A tryptophan marks this site on peptidyl-tRNA hydrolase from Schizophora. It sits on a helix beside the target's β-strands, in a surface that offers both backbone hydrogen bonds and nonpolar packing.

Target sequence: MSKGKTAAQCAHAAVMCYQSAAQGSESQAAVLQRWCRMGQPKIVLRVDSYEQLHDLQHQAQQANVVAQLVRDAGRTQLEAGTATVLGLGPALATDLDKLVAHLKLL

Starting minibinder, 76 residues: DEPVTIRLLRPGDDNVIYIVDPSRDGGTYTARKITRRDDDDEEEEVVERFPIPDDDDPEAALLLSNRQLFAALAAD

A model of the two together, with the target as the first chain:
Amino acid sequence: MSKGKTAAQCAHAAVMCYQSAAQGSESQAAVLQRWCRMGQPKIVLRVDSYEQLHDLQHQAQQANVVAQLVRDAGRTQLEAGTATVLGLGPALATDLDKLVAHLKLL
Amino acid sequence: DEPVTIRLLRPGDDNVIYIVDPSRDGGTYTARKITRRDDDDEEEEVVERFPIPDDDDPEAALLLSNRQLFAALAAD
Repeated sequence: MSKGKTAAQCAHAAVMCYQSAAQGSESQAAVLQRWCRMGQPKIVLRVDSYEQLHDLQHQAQQANVVAQLVRDAGRTQLEAGTATVLGLGPALATDLDKLVAHLKLL
Repeated sequence: DEPVTIRLLRPGDDNVIYIVDPSRDGGTYTARKITRRDDDDEEEEVVERFPIPDDDDPEAALLLSNRQLFAALAAD
């Protein structure tokens, strides 16, 4: 997947995370507003495979962390959408680290 | 007072992290690229700077910072 398509998917995932938290629990909405006050910091990380995205989504859902998969509409418009980026949060950095700390950044 | 972020996970074969957050030195958003070469060796590059909007519209701020993240990643 090209860097331009990756960037578009990351931006899309951030919007989906925003929307999900805004429609979510009172706790999620409060964290969302705090994220916005802090300037909406975003961190883009690498995973080794598309399969890891599904695993992380499941783990985040078990931990009540917003997890939004984005599909490559431009690449898969004639096929079933393939997950290409996962957005996690907004959430406390410490809670996110519990989910992604095992991902070694090569 | 604890940091709150969003993590955006993408598959890839590089050792690059991108961070988009407000800078402390000028009231701007910065997009930074951190390239990890070894466990002890990381290089940081500021890829883009852009002004923070004056309004309190969180959706407008999200769109602006996302556009700069998009531009930085696509230029790479």

All structures and binding effects described here are computed, and it would take experiments to confirm them.

The binder's first strand, I6 to P11, forms backbone hydrogen bonds along target P41 to V47 and with target L86 and L88. Binder V4 and I6 rest against the tryptophan, W35. A second binder strand pairs with target K42 and V44, while a binder helix lies along the target helix that carries A7, A11, V15 and Y18.

Every replacement is in the binder. Each candidate is made from the best design so far, called the template, and compared with it.

## Candidate 1: position 22

Replacing P with L at position 22 improves predicted binding. Proline in this second-strand position only rests against target G39. Leucine keeps that contact and adds a backbone hydrogen bond to it, plausibly because it has the amide hydrogen that proline lacks. L22 enters the template.

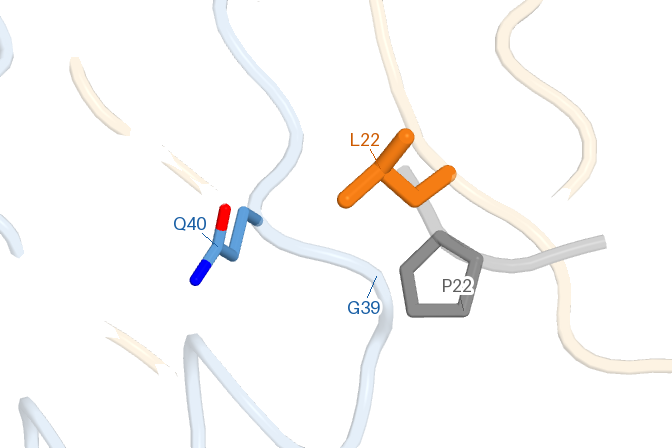
P to L at position 22 near target G39 and Q40, with the old binder laid onto the new pose (old side chain gray, new orange, target blue). Each close-up shows one of several predicted models, with close polar atoms joined by dashes; the discussion ignores those that don't recur across predictions.

## Candidate 2: positions 7 and 11

R to L at position 7, with P to N at position 11, gives a predicted loss. Leucine extends the first strand's packing to target L45, L88 and V100 but gives up the salt bridge to target D97. Asparagine only grazes the area where proline meets target V47, Y50 and L53. Either sacrifice could explain the result, and neither replacement is kept.

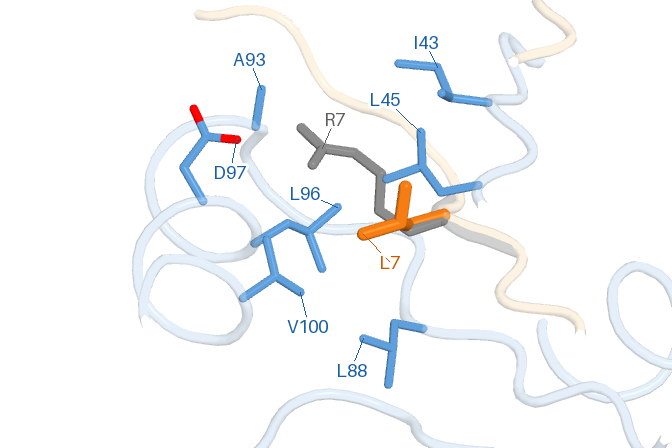
R to L at position 7 among target I43, L45, L88, L96, D97 and V100.

## Candidate 3: positions 11 and 62

Pairing P to N at position 11 with L to A at position 62 greatly reduces predicted binding. Asparagine trades proline's contacts for target S49 and a backbone hydrogen bond to target T84. In the helix, alanine loses leucine's packing against target A14, V15 and Y18. The steeper fall than in candidate 2 suggests that position 62 needs bulk, though that replacement is not tested alone.

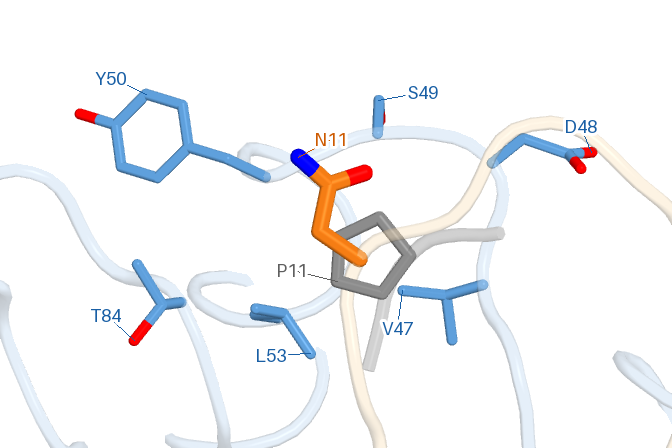
P to N at position 11 near target V47, S49, Y50, L53 and T84.

## Candidate 4: position 63

With L to F at position 63, predicted binding is essentially unchanged. The larger ring reaches from the helix to target V15, which leucine hardly meets. An added contact need not bring a gain, and the template keeps L63.

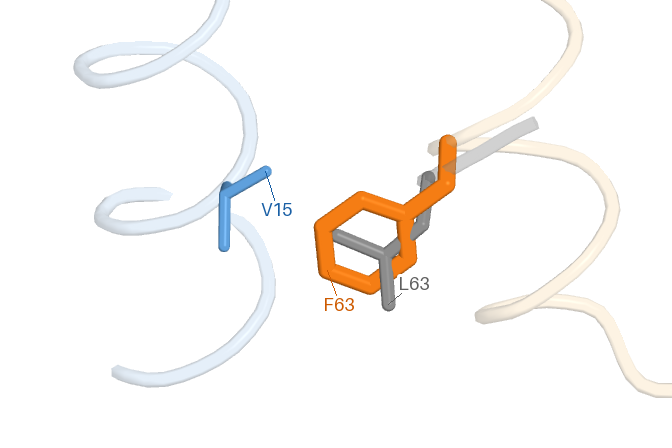
L to F at position 63 beside target V15.

## Candidate 5: positions 13 and 62

D to I at position 13 and L to I at position 62 together reduce predicted binding. Loop position 13 only brushes target R46 in either form. Binder I62 retains target V15 and Y18 but loses A14. Isoleucine branches close to the backbone and may suit this helix position less well, although the loop replacement could also contribute. The template stands.

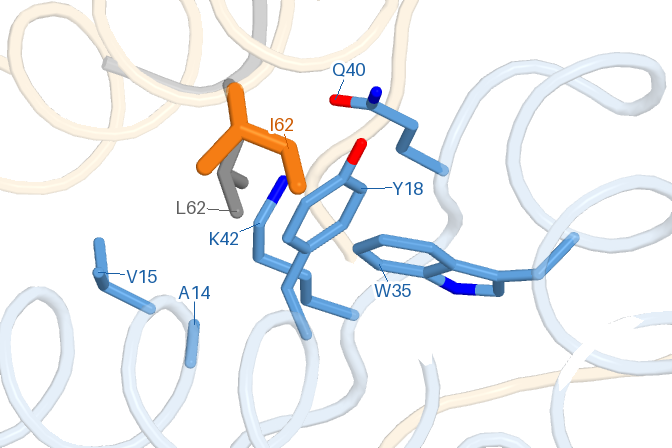
L to I at position 62 near target A14, V15, Y18 and W35.

## Candidate 6: position 70

F to L at position 70 causes a large predicted loss. Leucine still meets target A7 and A8 and even adds A11, so the local contacts do not explain it. Elsewhere, hydrogen bonds from binder G12 to target V47 and binder D76 to target K3 disappear. Perhaps the broad ring helps seat the helix against these small residues. F70 stays.

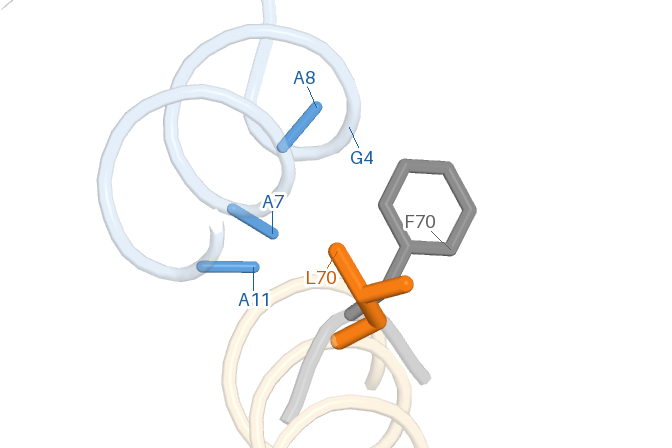
F to L at position 70 facing target G4, A7, A8 and A11.

## Candidate 7: positions 5 and 65

When T to I at position 5 accompanies S to Y at position 65, predicted binding is sharply reduced. Isoleucine preserves threonine's loop contacts and adds target A93 and L96. Serine lies at the edge of target Q40 and K42, whereas tyrosine finds no stable partner. The ring may be too bulky for this helix position, but the two effects cannot be separated.

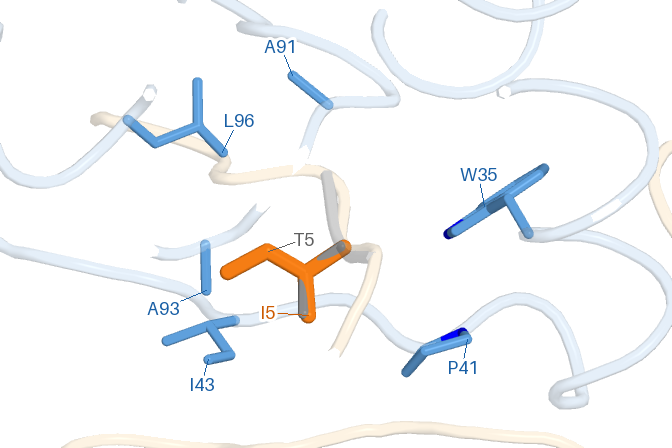
T to I at position 5 near target P41, I43, A91, A93 and L96.

## Candidate 8: positions 62 and 66

L to M at position 62 plus N to R at position 66 brings a large predicted loss. Methionine keeps target V15 but exchanges A14 and Y18 for Q19. Asparagine both touches target A11 and hydrogen-bonds to its backbone, while arginine makes no lasting contact. A long, charged side chain probably fits poorly on this nonpolar helix face, though methionine may share the blame.

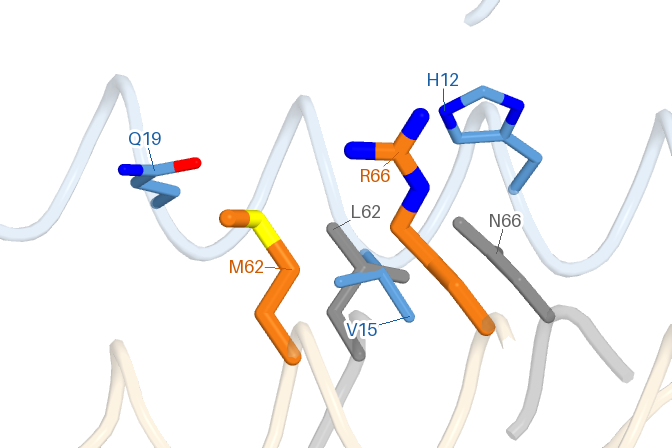
L to M at position 62 and N to R at position 66 near target H12, V15 and Q19, with the old binder laid onto the new pose.

## Candidate 9: positions 11 and 21

After P to R at position 11 and D to N at position 21, predicted binding is reduced. Position 21 contacts target P41 either way. Arginine lies against target S49 and Y50 but loses V47 and L53, and neighbouring binder G12 loses its backbone bond to target V47. As in candidates 2 and 3, proline's rigid ring may be missed at the strand's end. The template still carries only the L22 replacement.

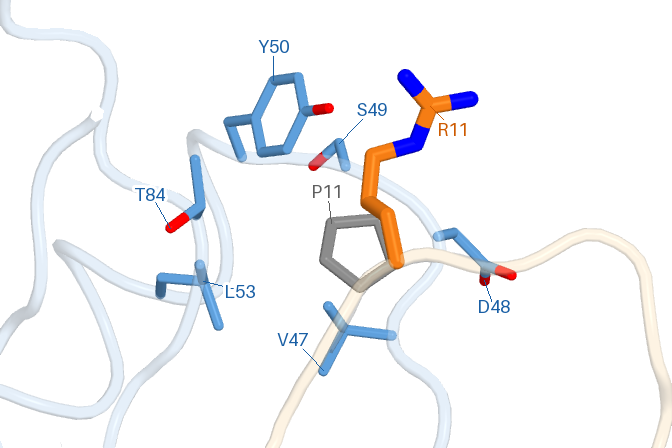
P to R at position 11 near target V47, S49, Y50 and L53.

## Candidate 10: positions 15 and 68

N to D at position 15, together with Q to A at position 68, yields a predicted gain. The loop's hydrogen bond to target R46 becomes a salt bridge, adding charge complementarity with little change in size. Position 68 makes no sustained target contact in either form, although alanine may stabilize the helix. Both replacements join the template, their shares unresolved.

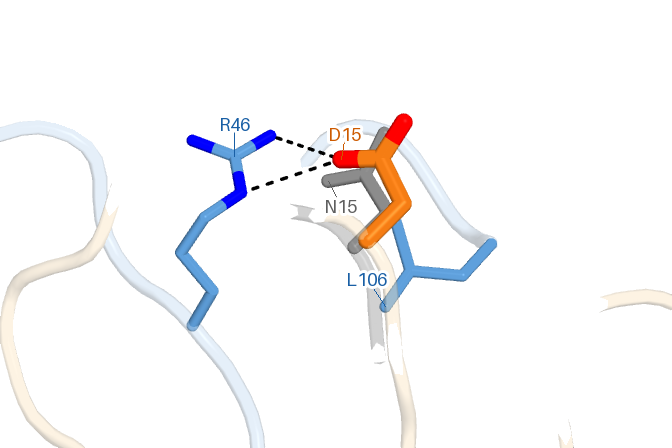
N to D at position 15 beside target R46 and L106.

## Candidate 11: positions 8 and 19

Combining L to I at position 8 with I to T at position 19 reduces predicted binding severely. In the template, binder L8 nestles among target C10, A13, A14, K42 and V44, and binder I19 covers target I43. The candidate cannot be placed reliably, so its contacts are unknown. Altered branching in one strand and added polarity in the other may disrupt the core of the interface.

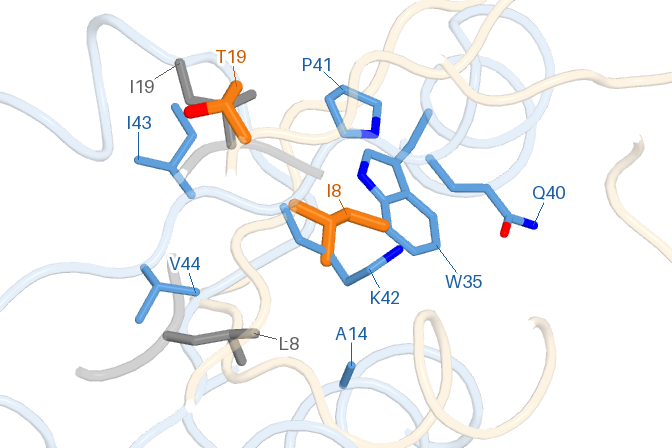
L to I at position 8 and I to T at position 19, laid onto the template's pose near target A14, K42, I43 and V44.

## Candidate 12: positions 5 and 6

T to L at position 5 with I to Y at position 6 produces a large predicted loss. Position 5 loses its backbone bond to target A91. Position 6 gives up target W35, G89 and P90, along with backbone bonds to P41 and I43, and meets target L88 instead. Tyrosine may be too large here and displace the strand, but its effect is not isolated.

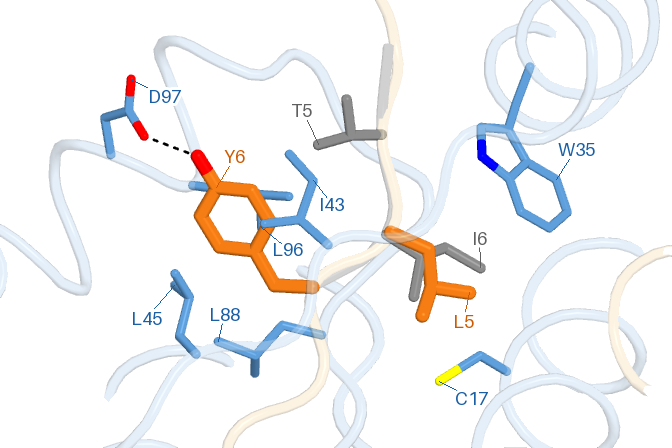
T to L at position 5 and I to Y at position 6 near target C17, W35, I43 and L88.

## Candidate 13: positions 2 and 22

E to D at position 2 and L to V at position 22 leave predicted binding reduced. Both shorter residues keep their backbone hydrogen bonds, to target R34 and G39 respectively. Valine, however, no longer packs against G39, which hints that leucine's side chain matters too. Neither replacement is carried forward.

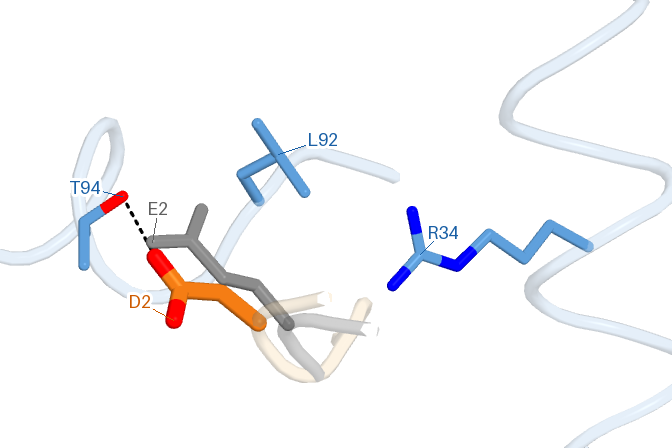
E to D at position 2 near target R34, L92 and T94.

## Candidate 14: positions 48 and 66

With E to R at position 48 and N to V at position 66, predicted binding is improved. Position 48, in the fourth strand, has no consistent target contact before or after. In this template asparagine touches target A11 without its earlier hydrogen bond, and valine spans both A11 and V15. A better nonpolar match is a likely reason, although R48 could act indirectly. The template takes both.

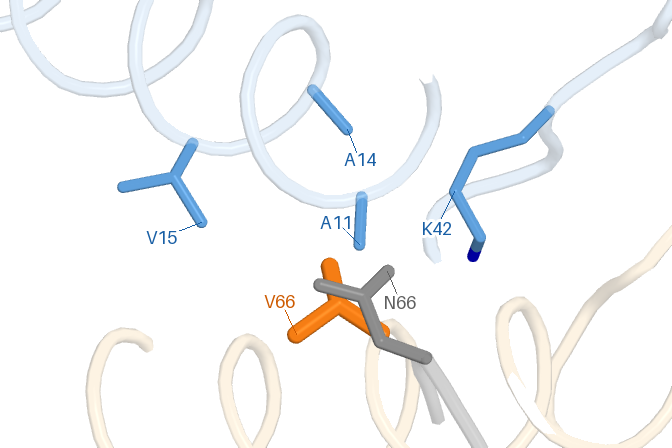
N to V at position 66 facing target A11, A14, V15 and K42.

## Candidate 15: positions 6 and 15

I to L at position 6 alongside D to Y at position 15 leaves predicted binding about the same. Leucine retains target C17, W35 and the backbone pairing, exchanging target P90 for A14 and K42. Tyrosine swaps the salt bridge for packing against target R46 and L106. Each may be tolerated, or their effects may cancel. The template is retained.

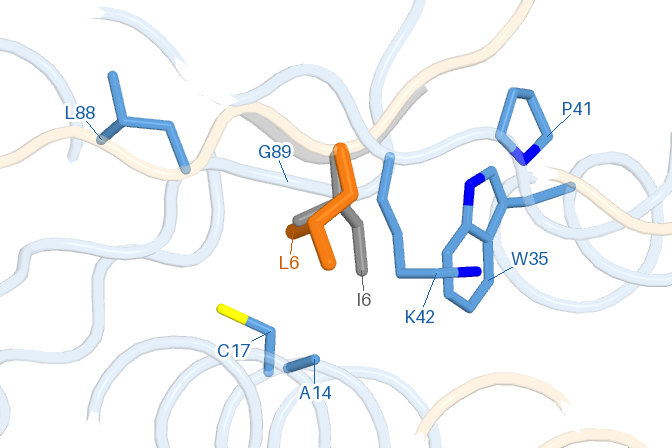
I to L at position 6 among target A14, C17, W35, K42 and G89.

## Candidate 16: position 66

V to M at position 66 makes no appreciable difference to predicted binding. Methionine adds target A14 and K42 to valine's contacts, while binder L62 loses target V15. The extra reach seems to redistribute packing, and V66 remains.

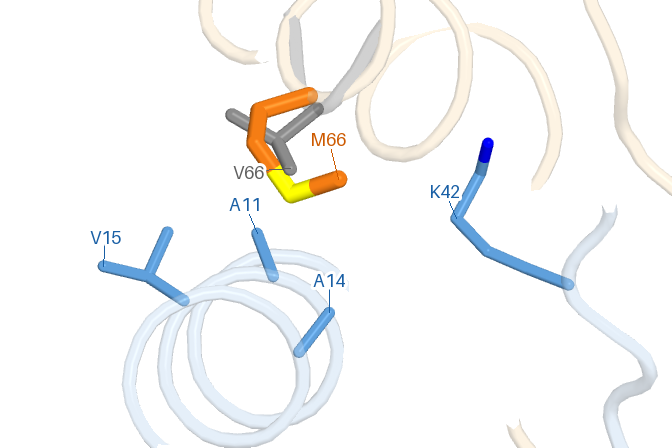
V to M at position 66 facing target A11, A14, V15 and K42.

## The resulting design

Candidate 14 is the best overall, with a confidently modelled interface and a large predicted gain over the start. Its replacements are L22, D15, A68, R48 and V66.

Final sequence: DEPVTIRLLRPGDDDVIYIVDLSRDGGTYTARKITRRDDDDEEEEVVRRFPIPDDDDPEAALLLSVRALFAALAAD

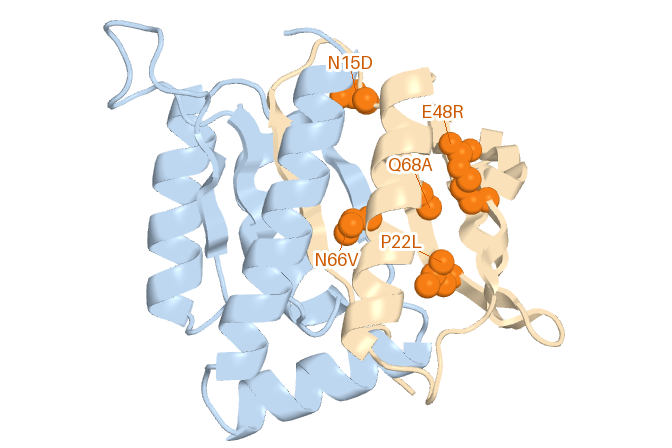
The final complex, target pale blue and binder pale orange, with side chains that differ from the start as orange spheres.

The predictions favor a binder that preserves backbone pairing with the target's strands and fits aliphatic side chains around it: isoleucine or perhaps leucine at position 6 against target W35, leucine at 8 and isoleucine at 19. They also favor proline at 11, and leucine at 22 for a backbone bond and packing with target G39. Binder R7 and D15 complement target D97 and R46, though neither salt bridge is shown to be essential.

On the binder helix, the preferred pattern is leucine at 62, a small residue at 65, nonpolar valine or methionine at 66, and phenylalanine at 70. The clearest choice to avoid is leucine at 70. Tyrosine at 6 or 65, isoleucine at 8, threonine at 19, alanine at 62 and arginine at 66 also accompany large predicted losses, although each is seen only as part of a pair.